Client: The target is UPF0291 protein SAMN02745178_01183, from the Terrabacteria group: MEKSKIDRINALAKKAKAIGLTERETAERDALRKEYLADMRAAFKQQLDSTYVQTADGAKIPYAEYAKLSKH

My starting design is an 82-residue minibinder: SGLADKLYNFFMKFLNFLKQTLSAKDLKEIRKLKSEAEEIIKEIEADDDDSPDYKEELKEFAKIVYDGILEIERTLEKIAAQ

Folding the sequences together gives this model.
């Protein structure tokens, strides 16, 4: 998510607290909040795909691969 | 600020923890993260200030993160048992 959108979310939150939002600003905030949550979900998946575990013998294995094997 | 900021800050801490190679030594930290996630989910469920739609989206994401933490905990426990 772009920095300008994060800044806008923060600005709208500040305005909502101080004086309230118009109907258009409320809709904009709700859309940006949904986009933000979607970006966090994607970041989680991307990070897990890049995470490694180290086994007792010192081998470094992708987390997703090891978690799948260890379910047995 | 509010509940969304708390969830965001927790999530960023969790992502940063995942940037290292994980091993049995990390069991204490993953269990601490698990407890923190449980507290955040309780707070979302008790929250009356946000719209029902937004609250449900927060809860859904927090549960996805919590389930991921549970899987990591189990994985690290299996490594520790080796």
């Amino acid at each position: 998510m772009e920095k300008s959108k994060i800044d806008r979310i923060n600005a709208l939150a500040k305005k909502a607290k101080a004086i309230g939002l118009t109907e258009r600003e409320t809709a904009e905030r709700d859309a940006l909040r949904k986009e933000y949550l979607a970006d966090m979900r994607a970041a989680f998946k991307q990070q897990l795909d890049s995470t490694y575990v180290q086994t007792a013998d010192g081998a470094k294995i992708p987390y997703a691969e090891y978690a799948k094997l260890s379910k047995h | 600020s509010g509940l969304a900021d708390k969830l965001y800050n927790f999530f960023m801490k969790f992502l940063n923890f995942l940037k290292q190679t994980l091993s049995a030594k990390d069991l204490k930290e993953i269990r601490k993260l698990k407890s923190e996630a449980e507290e955040i989910i309780k707070e979302i469920e008790a929250d009356d200030d946000d719209s029902p739609d937004y609250k449900e989206e927060l809860k859904e994401f927090a549960k996805i993160v919590y389930d991921g933490i549970l899987e990591i905990e189990r994985t690290l426990e299996k490594i520790a048992a080796q």

How does it sit on the target?

Consultant: Every structure and effect on binding here is computed rather than measured. In the binder's first helix, Tyr8, Phe11, Phe14 and Leu15 cover a patch formed by target Tyr36, Met40, Ala43 and Phe44. In the following loop, binder Leu22 pairs its backbone with the target strand at Tyr52 and Gln54. The binder's third helix runs from target Arg33 past Phe44 to Tyr63, Tyr66 and Ser70. We'll compare each round with the parent, meaning the best design so far.

Client: Can you tell me whether L18N/L22F improves affinity?

Consultant: No, predicted affinity drops. Binder Leu18, ending the first helix, touches target Gln47 and makes backbone hydrogen bonds with it and Thr51. Asn18 holds no steady contact, while Phe22 preserves the strand pairing. Losing that anchor entirely may be the cost, but the swaps come together, so neither takes the blame alone.

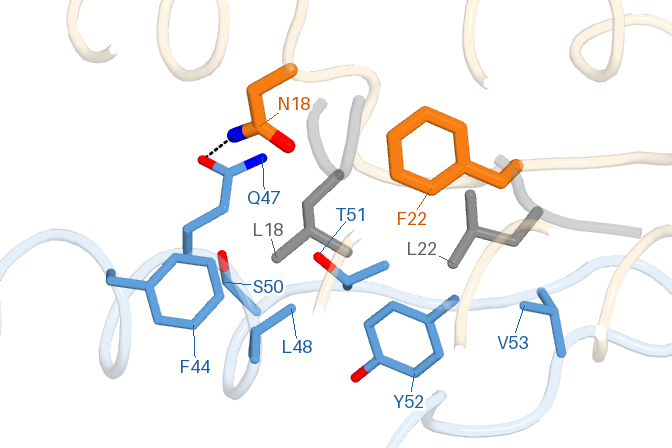
L18N/L22F near target Gln47, Thr51 and Tyr52, with old side chains gray, new ones orange and target residues blue. Only one of the repeated predictions is pictured each time, with dashes for its possible hydrogen bonds; the text goes by what most predictions agree on, which may be fewer bonds.

Client: Give a verdict on E57F: tighter, looser, or the same?

Consultant: Tighter, as modelled, and this becomes the parent. Glu57, in the binder's third helix, forms a salt bridge with target Lys34. Phe57 instead nestles among target Ile6, Ile9, Arg33, Tyr36 and Leu37. An aromatic ring probably suits this largely hydrophobic pocket better than a carboxylate does.

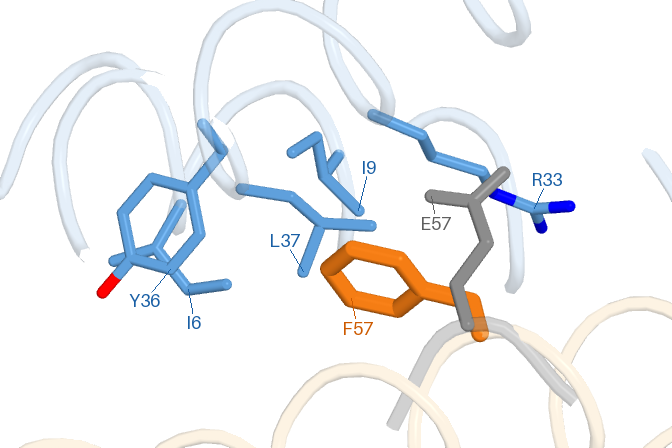
E57F among target Ile6, Ile9, Arg33, Tyr36 and Leu37, with the old binder laid onto the new pose.

Client: Is binding better after K78G, or not?

Consultant: Not better; the prediction is unchanged. Lys78, late in the binder's third helix, hydrogen-bonds to the backbone of target Ser70, whereas glycine only grazes target Tyr66. That bond appears dispensable, and the parent stays.

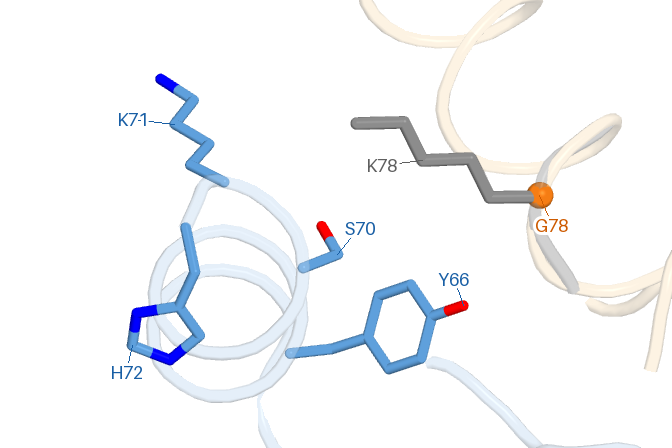
K78G near target Tyr66 and Ser70.

Client: Does D53S improve affinity?

Consultant: No, computed affinity is steady. Binder Asp53, early in the third helix, forms salt bridges with target Arg29 and Arg33; serine keeps a hydrogen bond to Arg33. Water competes for charged groups, which may be why the bridges offer little advantage.

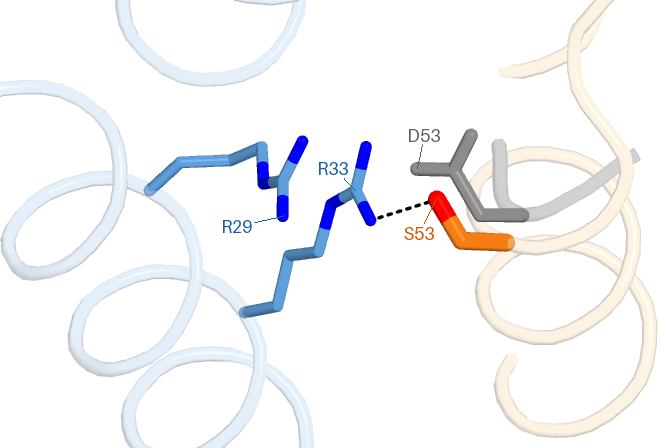
D53S beside target Arg29 and Arg33.

Client: What's the verdict on Q82H?

Consultant: The same predicted binding. The binder's terminal glutamine hydrogen-bonds to target Tyr66, while histidine just brushes that residue and target Ala56. Chain ends are often mobile, so a bond there may be worth little.

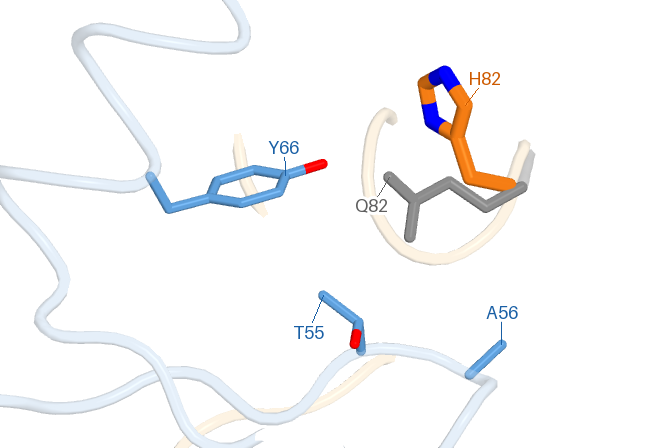
Q82H near target Thr55, Ala56 and Tyr66.

Client: Is binding better after E71R?

Consultant: Not better; unchanged in the model. Glutamate and arginine at this third-helix position both lie against target Tyr63 and hydrogen-bond to it. A long polar side chain seems to serve with either charge.

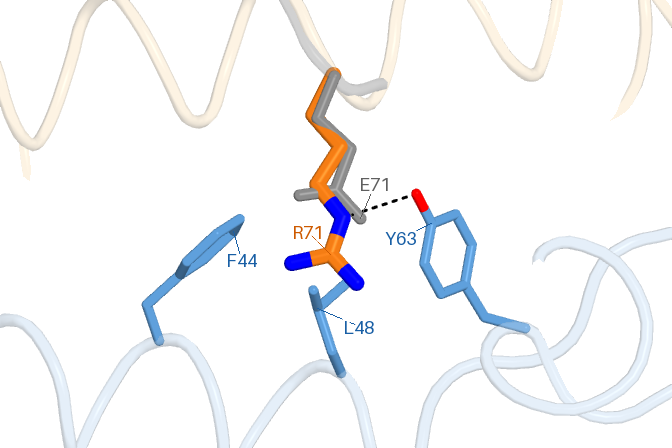
E71R with target Phe44, Leu48 and Tyr63.

Client: Can you tell me whether F61E improves affinity?

Consultant: Yes, predicted affinity improves, and the parent now carries E57F/F61E. Phe61, in the binder's third helix, touches target Tyr36 and Met40. Glutamate keeps both and adds target Leu37. A slimmer, flexible side chain may fit more easily here, though the contacts don't fully explain the gain.

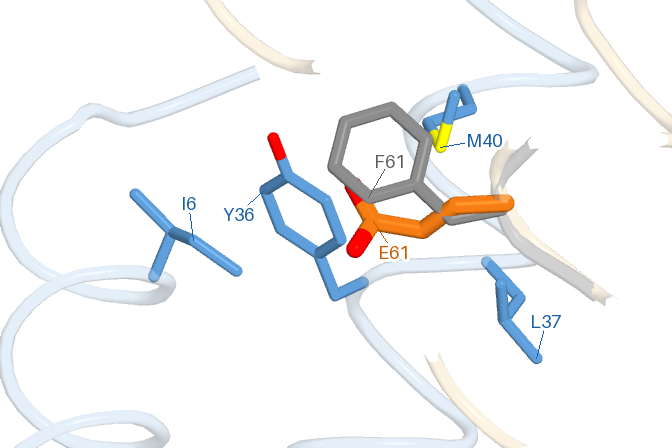
F61E against target Tyr36, Leu37 and Met40.

Client: Tighter, looser, or the same with D53K?

Consultant: The same, by prediction. The binder gives up its salt bridges to target Arg29 and Arg33. Lys53 pairs with target Asp30 instead, but also sits near the positive charge of Arg29. This mixed patch apparently accommodates either sign.

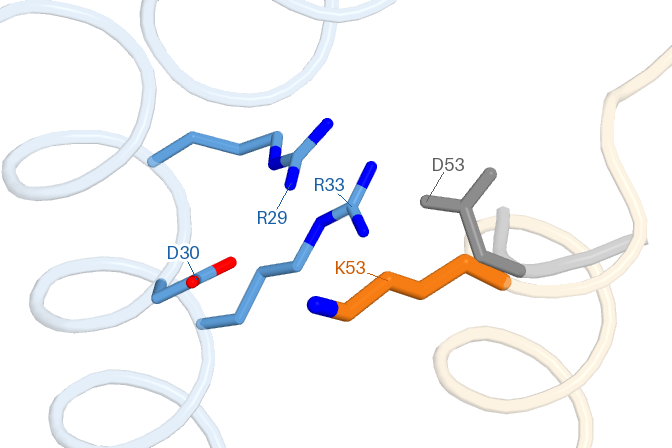
D53K beside target Arg29, Asp30 and Arg33.

Client: Is binding better after D5Y/Q20I, or not?

Consultant: Not better; it's expected to hold level. Asp5, in the binder's first helix, forms a salt bridge with target Lys3 but lies near the like-charged target Asp7. Tyr5 rests against target Lys3 and Ile6 and hydrogen-bonds to Asp7, perhaps an even trade. Binder loop residue 20 hardly reaches the target in either form.

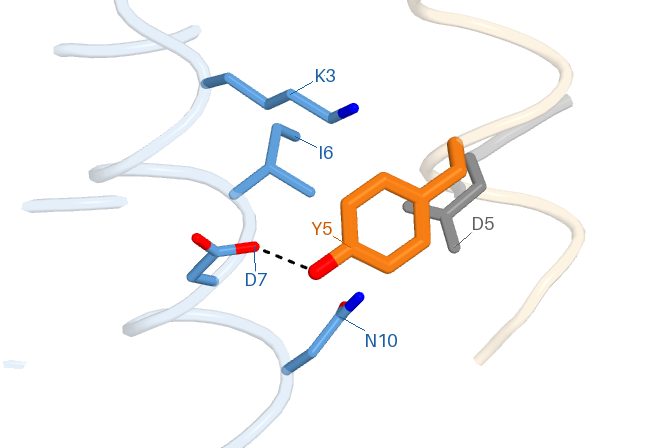
D5Y near target Lys3, Ile6 and Asp7.

Client: Does K78E improve affinity?

Consultant: No, modelled affinity is steady. Like lysine, binder Glu78 hydrogen-bonds to target Ser70. With glycine also tolerated, charge seems unimportant here.

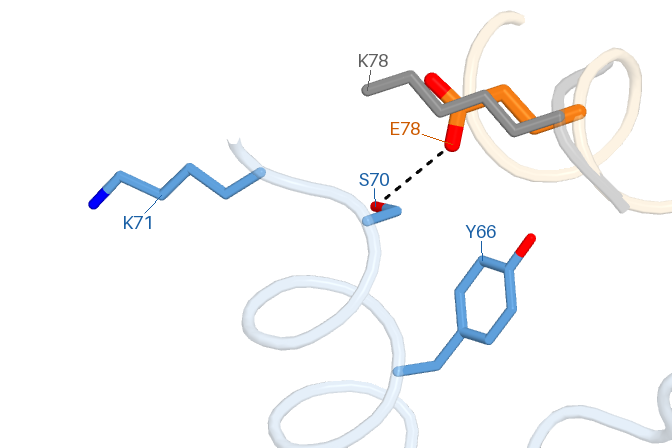
K78E near target Tyr66, Ser70 and Lys71.

Client: Your verdict on I79S?

Consultant: The same computed binding. Ile79, near the end of the binder's third helix, leans on target Val53 and Tyr66. Serine loses Val53 but stays against Tyr66 and adds a backbone hydrogen bond with it, which may offset the lost hydrophobic contact.

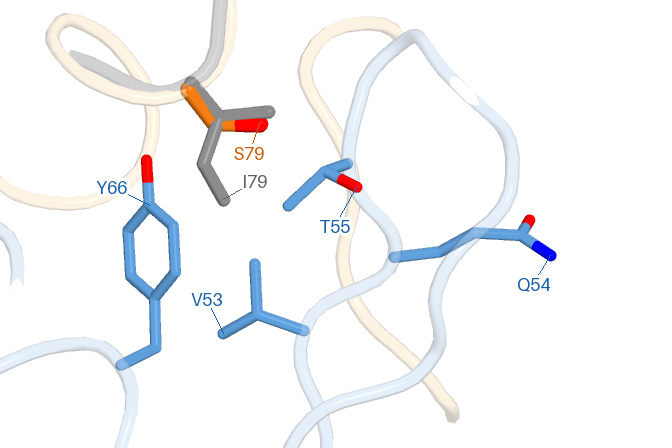
I79S beside target Val53, Thr55 and Tyr66.

Client: Is binding better after I72R?

Consultant: No, it's predicted to be far worse. Ile72, in the binder's third helix, contacts target Tyr63, and so does arginine, so no lost contact explains it. My inference is that a charged group is costly so close to the hydrophobic surface of target Phe44, Leu48 and Tyr63. The parent keeps isoleucine.

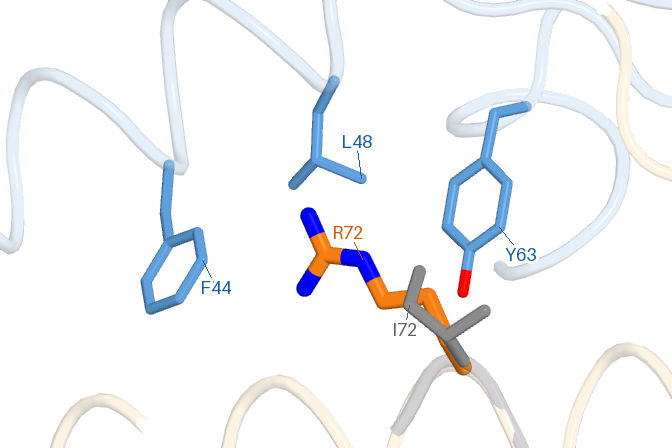
I72R with target Phe44, Leu48 and Tyr63.

Client: Can you tell me whether I64T improves affinity?

Consultant: No, expected affinity is steady. Ile64, midway along the binder's third helix, touches target Leu37, Met40 and Arg41. The smaller threonine reaches only Met40, suggesting that the wider coverage isn't essential.

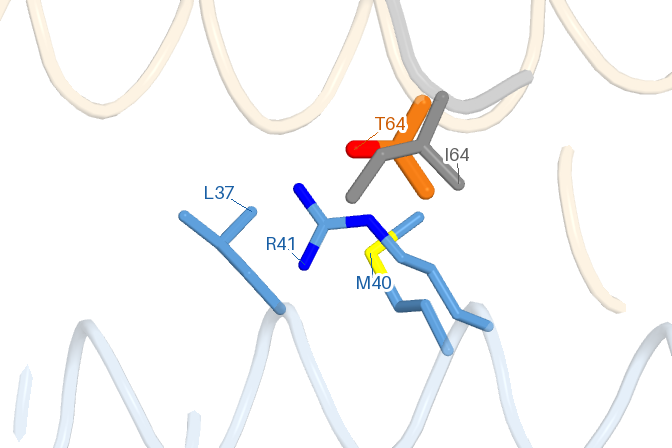
I64T near target Leu37, Met40 and Arg41.

Client: K78W: tighter, looser, or the same?

Consultant: The same, as modelled. Binder Trp78 lies against target Tyr66 and Ser70 but lacks lysine's hydrogen bond. This position seems as indifferent to size as to charge.

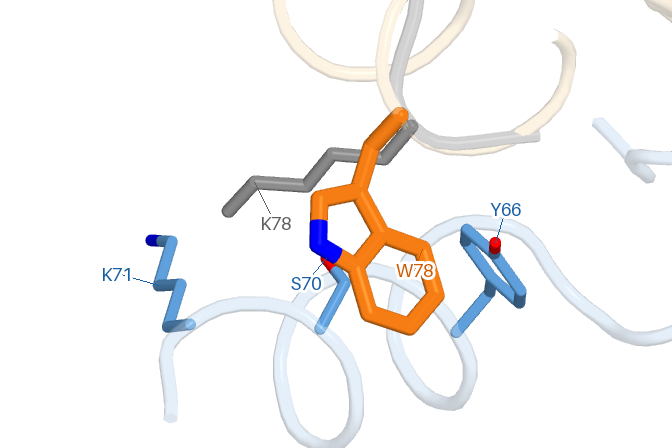
K78W beside target Tyr66 and Ser70.

Client: Is binding better after T21S/I72M, or not?

Consultant: Not better; unchanged in the prediction. Binder Thr21 lies along target Tyr52, Val53, Gln54 and Lys60, while serine only skims that surface. Binder Met72 keeps target Tyr63 and adds Leu48. That fits a preference for a nonpolar residue at 72, though the two swaps could be masking each other.

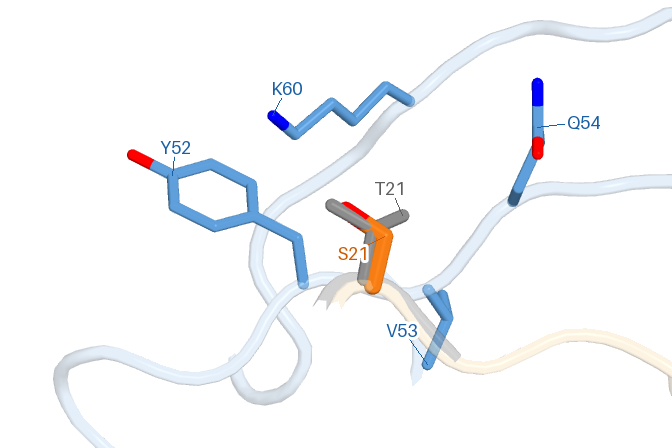
T21S near target Tyr52, Val53, Gln54 and Lys60.

Client: Does K19Y/F57Q improve affinity?

Consultant: No, computed affinity drops. Binder loop residue 19 only grazes target Gln47, whether lysine or tyrosine. Binder Gln57 retains target Arg33 and Leu37 but loses the ring's contacts with Ile6, Ile9 and Tyr36. The partly emptied pocket is the likelier cause, given the E57F result, although this round doesn't isolate it.

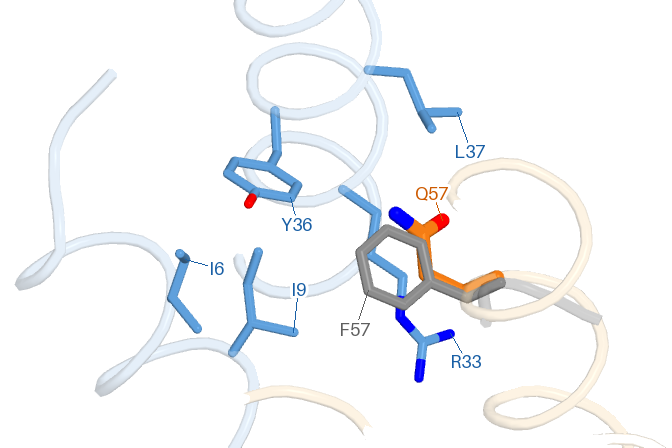
F57Q among target Ile6, Ile9, Arg33, Tyr36 and Leu37.

Client: Give me a verdict on L18S.

Consultant: The same predicted binding. Binder Ser18 loses leucine's contacts with target Phe44 and Gln47 but keeps the backbone hydrogen bond with Thr51. So leucine's bulk seems optional, and the earlier drop with L18N/L22F may reflect losing that bond or introducing Phe22.

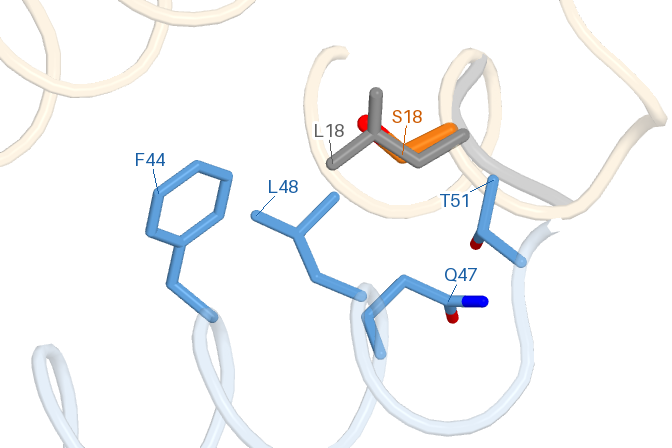
L18S near target Phe44, Gln47 and Thr51.

Client: Is binding better after A4H?

Consultant: Not better; level in the model. Ala4, in the binder's first helix, touches target Ile6. Histidine also reaches target Ile9 and Tyr36 and hydrogen-bonds to Asn10, but binder Phe57 loses touch with Ile6. The two rings may compete for one surface. The parent is still E57F/F61E.

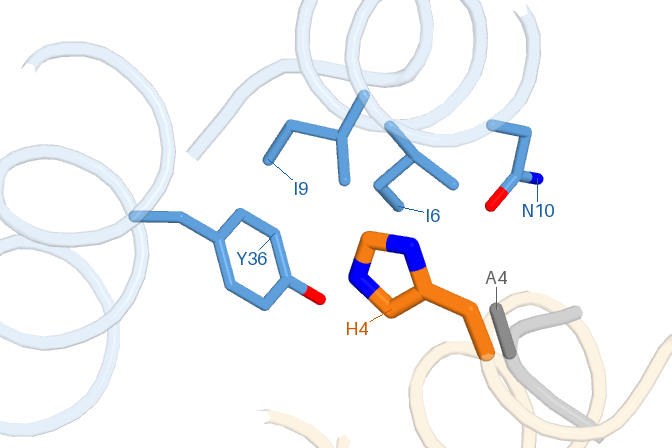
A4H with target Ile6, Ile9, Asn10 and Tyr36.

Client: Can you tell me whether Y54F/E61Q improves affinity?

Consultant: Yes, predicted affinity improves, and both swaps are kept. Binder Tyr54, in the third helix, hydrogen-bonds to target Asn10 and touches Ala13; without the hydroxyl, Phe54 settles against target Ile9 and Ala13. Binder Gln61 keeps target Tyr36 and Met40, loses Leu37 and carries no charge. Both swaps plausibly suit this mostly nonpolar surface, but neither can be credited alone.

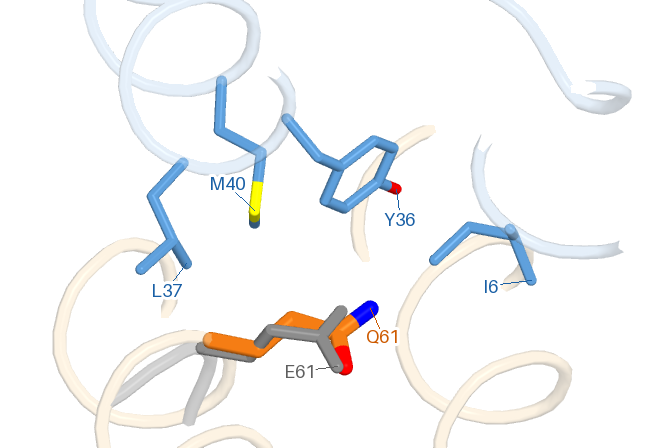
E61Q against target Tyr36, Leu37 and Met40.

Client: Which design comes out best overall?

Consultant: The one carrying Y54F/E57F/F61Q relative to the start, which it far surpasses in predicted binding: SGLADKLYNFFMKFLNFLKQTLSAKDLKEIRKLKSEAEEIIKEIEADDDDSPDFKEFLKEQAKIVYDGILEIERTLEKIAAQ

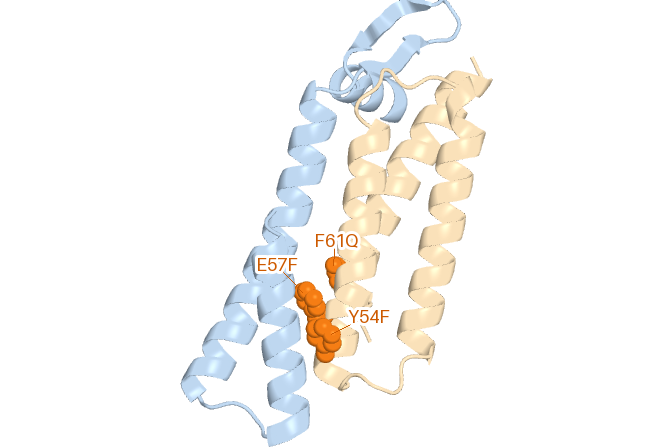
The final complex, with the target pale blue, the binder pale orange and the side chains of Y54F/E57F/F61Q as orange spheres.

Client: So what does this target want from a binder?

Consultant: The predictions most clearly favor phenylalanine at binder position 57, in the pocket of target Ile9, Arg33, Tyr36 and Leu37. At 61, beside target Tyr36 and Met40, they prefer glutamate to phenylalanine, and glutamine together with Phe54 does better still. At 72, facing target Tyr63, they favor keeping a nonpolar side chain such as isoleucine.

The best design also retains binder Tyr8, Phe11, Phe14 and Leu15 over the target helix from Tyr36 to Phe44, although no swap tests them, along with the backbone hydrogen bonds of binder residues 18 and 22 to target Thr51, Tyr52 and Gln54.

The predictions argue against arginine at 72, a polar replacement for Phe57, and the L18N/L22F pair. Binder positions 53, 71, 78 and 82 accept the swaps tried with little effect, so matching the target's hydrophobic surfaces looks more rewarding than rearranging the charges and hydrogen bonds around them.